Scientist: The target is an RpiR-family transcriptional regulator from Actinomycetota.

Target sequence: MTTTAPSPTPAALTPDHASPAGPDVDGLRLDERVAARYADLPPQERRGADVLLEHFGDLATYSAAELAALAGVSKATMSRLFRSLGFDDFTQVREHLRRLRGHGLPVTLAAAPDLDAHADADGVAVRAAVAALAVHLDAVADLLAHAPRVVVVGLRNSYPVALHLRQQLMQVRPHVTLLPQPGQSWSEDVVDLSPQDAVVLVAFRRRPPGVRALAERLRAAGTPVVLLADPTARALAAHATWWVECPVQARGAFDSYAAASSVVAALADAVLARRGRTGEQRVTAIDSAYRTLGEVEAR

Starting binder sequence: GDDDDDDDEEDLERLLEAYEFVMRNIGLAIEETEKQVRRARAAGKSDEEIGRIVEKGRKLIEALIEYFEYQYEIYLERRRR

All structures and binding effects discussed here are computed predictions, not measurements.

The first mutant is E77D+R80H. In the binder's second helix, E77 forms a salt bridge with target R251, while R80 has no lasting contact. What happens?

Colleague: Predicted binding is reduced, so the starting design remains our template. The binder sits differently, although D77 keeps the bridge and H80 finds no steady partner. These contacts don't explain the loss.

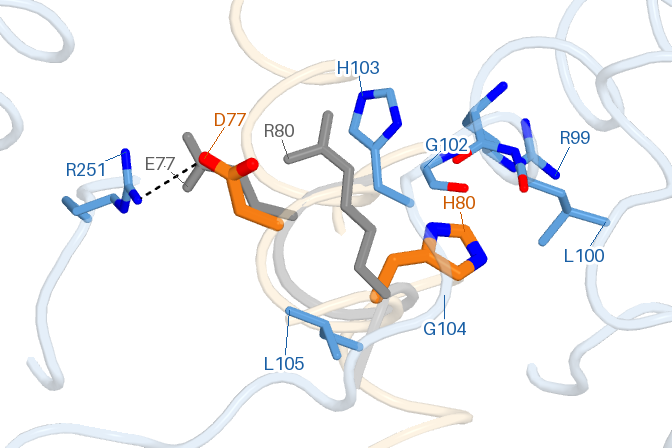
E77D+R80H with target R99, H103 and R251 among the residues shown; old side chains are gray, new ones orange and target residues blue. Dashes in these pictures mark polar contacts in a single prediction; only those that persist from model to model count as bonds in the text.

Scientist: What about D7S+E66L? Binder D7 has no steady partner, while E66 rests against target V124 and pairs with R127.

Colleague: It comes out far behind in the prediction, and we keep the template. No reliable binding arrangement emerges. Leucine cannot form a salt bridge, which may be the cost, but D7S could contribute too.

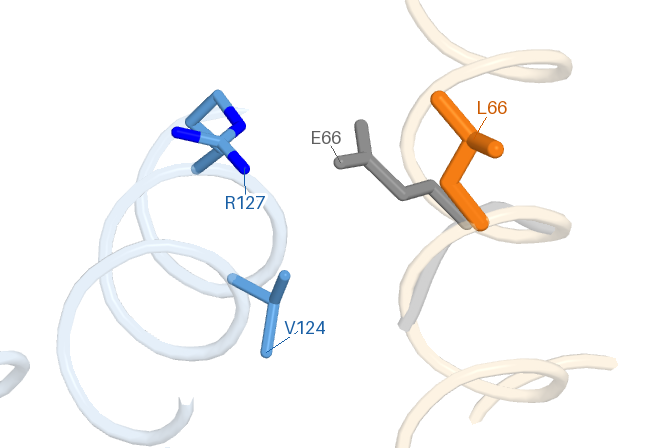
E66L beside target V124 and R127.

Scientist: In the first helix, F21 nestles among target A128, A132, P231, E245 and P247. Binder N25 touches A132 and hydrogen-bonds to E245. How does F21R+N25Y fare?

Colleague: Predicted binding is sharply reduced, so neither change stays. The binder cannot be placed with confidence. Arginine may put a charge into a largely nonpolar patch, and tyrosine may be too bulky for asparagine's spot.

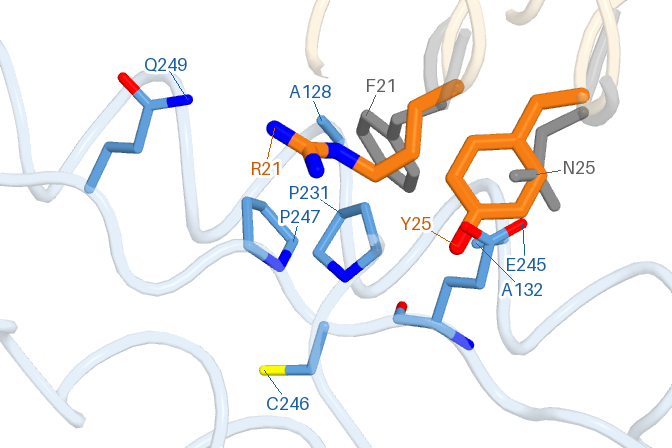
F21R+N25Y amid target A128, A132, P231, E245 and P247.

Scientist: And R14L+R24K? Binder R14 lies against target Q249, with a backbone hydrogen bond between them. Binder R24 leans on W243 and forms a salt bridge with E245.

Colleague: This mutant is far inferior by the score, and the template stands. Its placement is too uncertain to give contacts. Lysine keeps the charge, but both replacements lack arginine's flat, hydrogen-bonding tip, which might matter at either site.

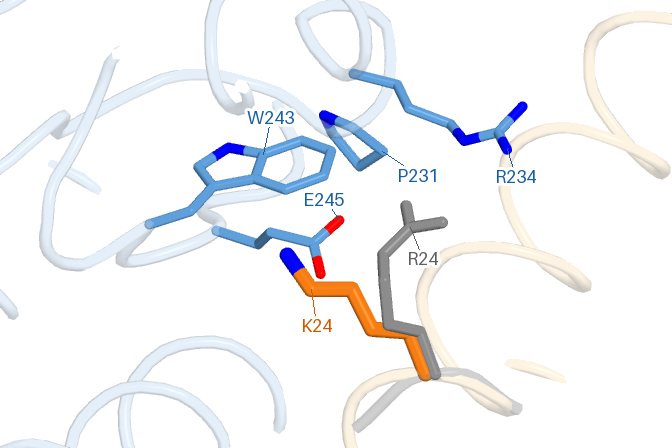
R24K with target P231, R234, W243 and E245.

Scientist: Take D5E+L64F. Binder D5 makes no regular contact, and L64, in the second helix, touches target A128.

Colleague: Predicted binding is improved, and this becomes the template. F64 spreads across target A128, A131 and A132. The binder shifts, losing F21's contact with target A132 and E32's with V135. Those small alanines plausibly leave room for a broad ring to pack against the target helix, though the effect isn't separated from D5E.

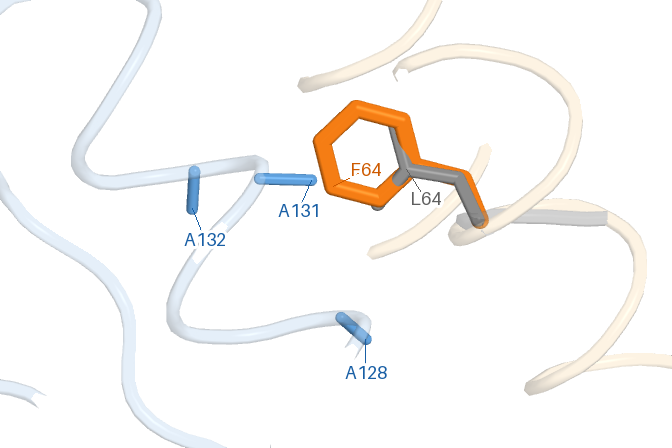
L64F with target A128, A131 and A132.

Scientist: How about D7I+D11N? Both aspartates lie early in the binder's first helix, without steady target contacts.

Colleague: It comes out ahead in the prediction, so both changes join the template. Neither new residue engages the target, and a shift brings binder E32 near the similarly charged target D138. Trimming charge from a very acidic stretch might help, but the contacts offer no explanation.

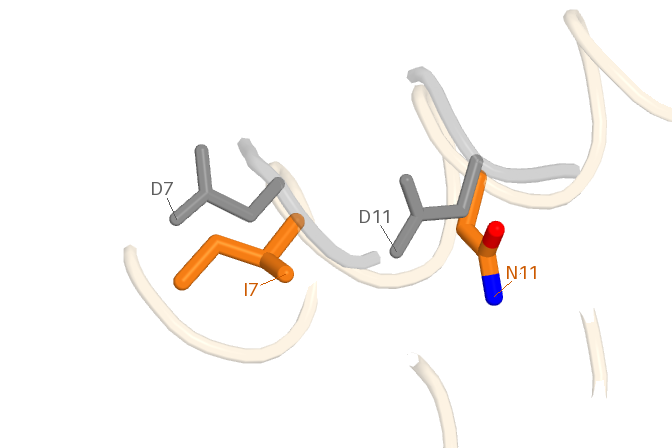
D7I+D11N on the binder, with no target residue near enough to show.

Scientist: What does E17D+A29V do? In the first helix, E17 forms a salt bridge with target R205, hydrogen-bonds to Q249 and fits against P231, T232 and Q249, close to acidic D230. Binder A29 only grazes V135.

Colleague: Predicted binding is reduced, leaving the template in place. D17 holds none of those contacts, and binder R14 loses its backbone hydrogen bond to Q249, although V29 and L28 now meet target V135. Aspartate, one carbon shorter, probably cannot reach glutamate's partners.

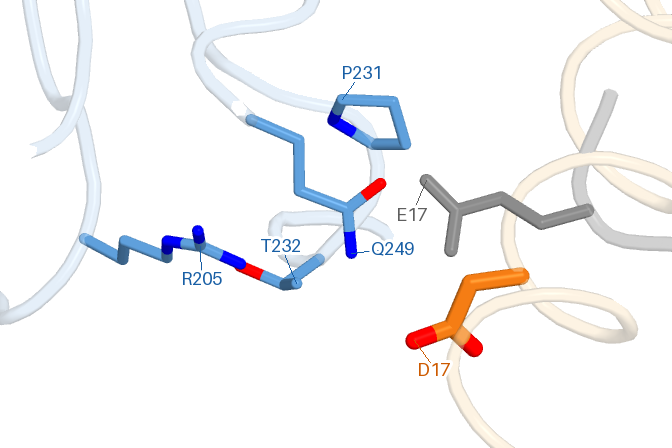
E17D with target R205, P231, T232 and Q249.

Scientist: Consider N25Q+I50V. Binder N25 hydrogen-bonds to target E245, and I50, in the second helix, has no stable target contact.

Colleague: It is inferior by the score and isn't kept. Q25 retains the bond and also touches target A132, but the binder moves and its A63 leaves target R127. The longer amide may nudge the helices, or valine may alter the binder's own packing.

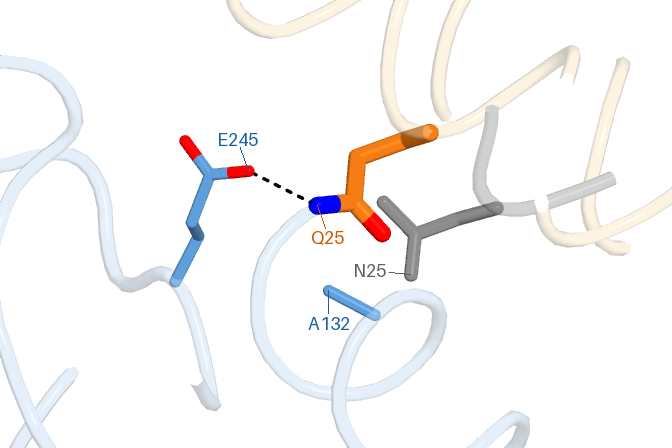
N25Q beside target A132 and E245.

Scientist: And A63R+E77D? In the template, A63 touches target R127, and E77 pairs with target R251.

Colleague: That comes out behind in the prediction, so the template holds. R63 touches target R127 and A131, putting positive charges together, while D77 keeps its bridge. The binder shifts: its R24 gains packing against E245 and R78 bonds to R251's backbone, but E66 leaves V124 and Y70 loses its bond to R251. Repulsion is a plausible cause, though E77D also appears in an earlier losing mutant.

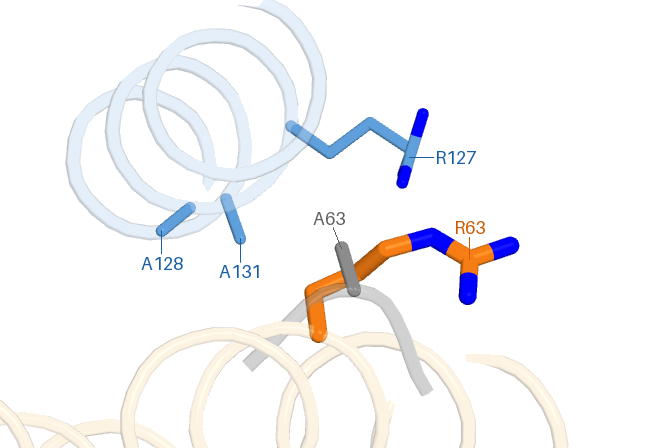
A63R with target R127, A128 and A131.

Scientist: What of E32M+F64K? Binder E32 sits near target D138, and F64 covers A128, A131 and A132.

Colleague: Predicted binding is reduced, and both changes are dropped. Of those alanines, K64 touches only A131. Binder M32 and L28 meet target V135, but R14 approaches positive R205 and Y70 loses its bond to R251. Losing the ring's nonpolar coverage probably outweighs any relief of repulsion at position 32.

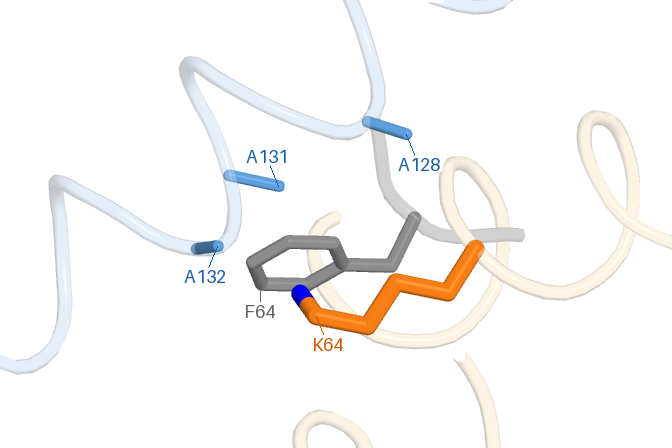
F64K with target A128, A131 and A132.

Scientist: D4S+D6E alters the binder's N-terminal end, where neither aspartate has a steady target partner. What follows?

Colleague: Predicted binding is essentially unchanged, so we stay with the template. The new residues make no lasting contacts either, suggesting some tolerance here.

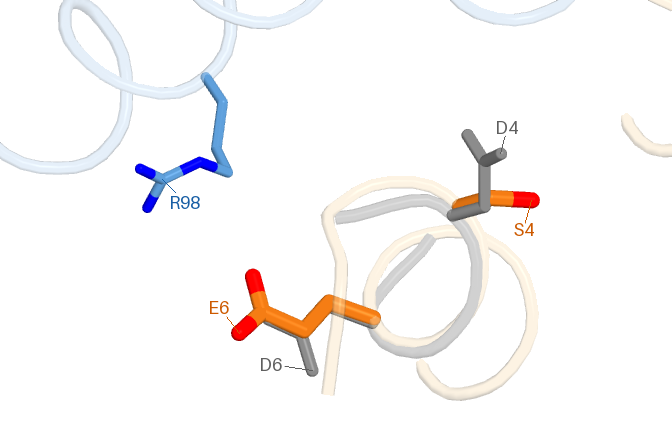
D4S+D6E with target R98.

Scientist: How does E9L+A29V compare? In the first helix, E9 has no regular target contact, and A29 just brushes target V135.

Colleague: It is about level by the score and isn't adopted. L9 finds no partner, while V29 settles against V135. Binder R78 bonds to target R251's backbone, and E32 is no longer near D138. Valine seems tolerated, which points to E17D as the likelier problem in E17D+A29V.

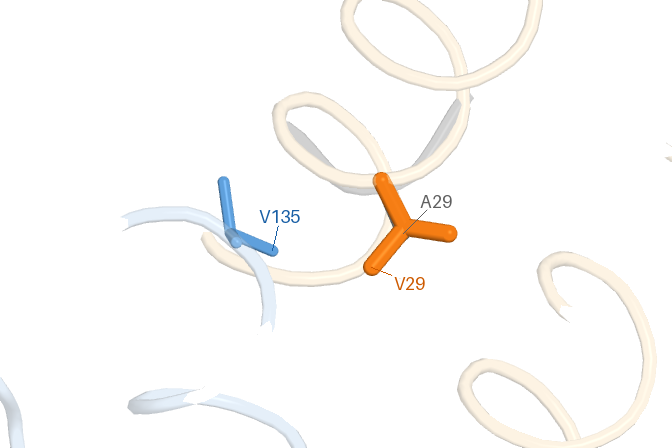
A29V beside target V135.

Scientist: And A29D+E32P? These first-helix residues lie near target V135 and D138, respectively.

Colleague: Predicted binding is greatly reduced, and the template is retained. There is no dependable placement to inspect. Proline may disrupt the helix, and aspartate would put a charge beside nonpolar V135; either could be responsible.

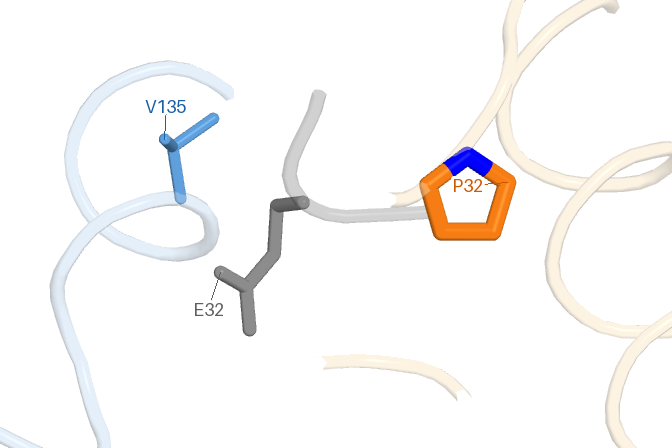
E32P with target V135.

Scientist: What happens with R14Q+N25Q? Binder R14 lies against target Q249, with backbone and side-chain hydrogen bonding, and N25 bonds to target E245.

Colleague: It comes out far behind in the prediction and is set aside. Q14 keeps the packing and backbone bond but loses the side-chain bond. Q25 keeps its bond and adds target A132. As the binder shifts, its R78 bonds to R251's backbone and E32 leaves D138. The drop exceeds that of N25Q+I50V, suggesting R14 matters, although no mutant changes it alone.

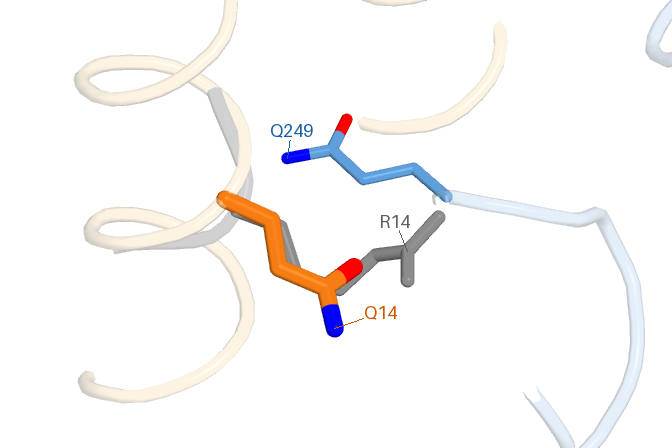
R14Q beside target Q249.

Scientist: Which design is best overall?

Colleague: The template carrying D5E+D7I+D11N+L64F. Its predicted binding is improved over the start, and its interface is modelled with confidence.

Its sequence is: GDDDEDIDEENLERLLEAYEFVMRNIGLAIEETEKQVRRARAAGKSDEEIGRIVEKGRKLIEAFIEYFEYQYEIYLERRRR

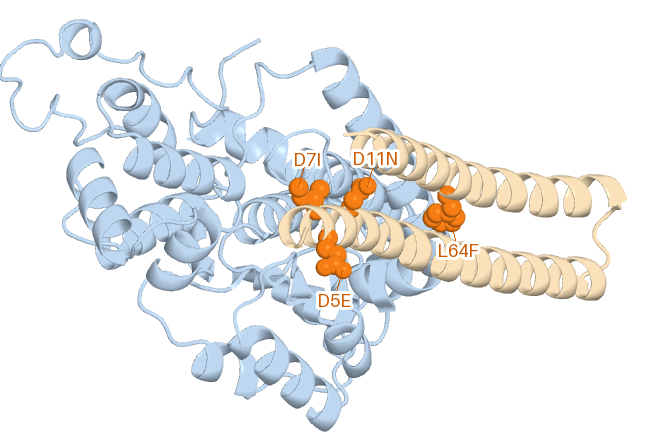
The whole final complex, with the target pale blue, the binder pale orange and side chains that differ from the start as orange spheres.

Scientist: So what does this target want from a binder?

Colleague: The predictions favor an aromatic center against the target's alanine-rich helix. Binder F64 covers A128, A131 and A132; F21 meets A128, P231 and P247; Y67 lies over V124, A125, A128 and P247. Binder Y70 extends the packing toward D120 and A121 while hydrogen-bonding to A117's backbone and R251. Nonpolar L60 and I74 flank these rings on the binder.

Around that center, they favor polar side chains of suitable charge and reach. On the first helix, that means arginine at 14 for target Q249, glutamate at 17 for R205, and arginine at 24 and asparagine at 25 for E245. On the second, glutamates at 66 and 77 pair with target R127 and R251. Uncharged residues at binder positions 7 and 11 are favored together, for unclear reasons.

Because the changes come in pairs, advice on single positions is inference. Still, the predictions argue against positive charge at binder positions 21, 63 or 64, shortening the glutamates at 17 or 77, removing the acid at 66, replacing the arginines at 14 and 24, enlarging residue 25, and combining aspartate at 29 with proline at 32.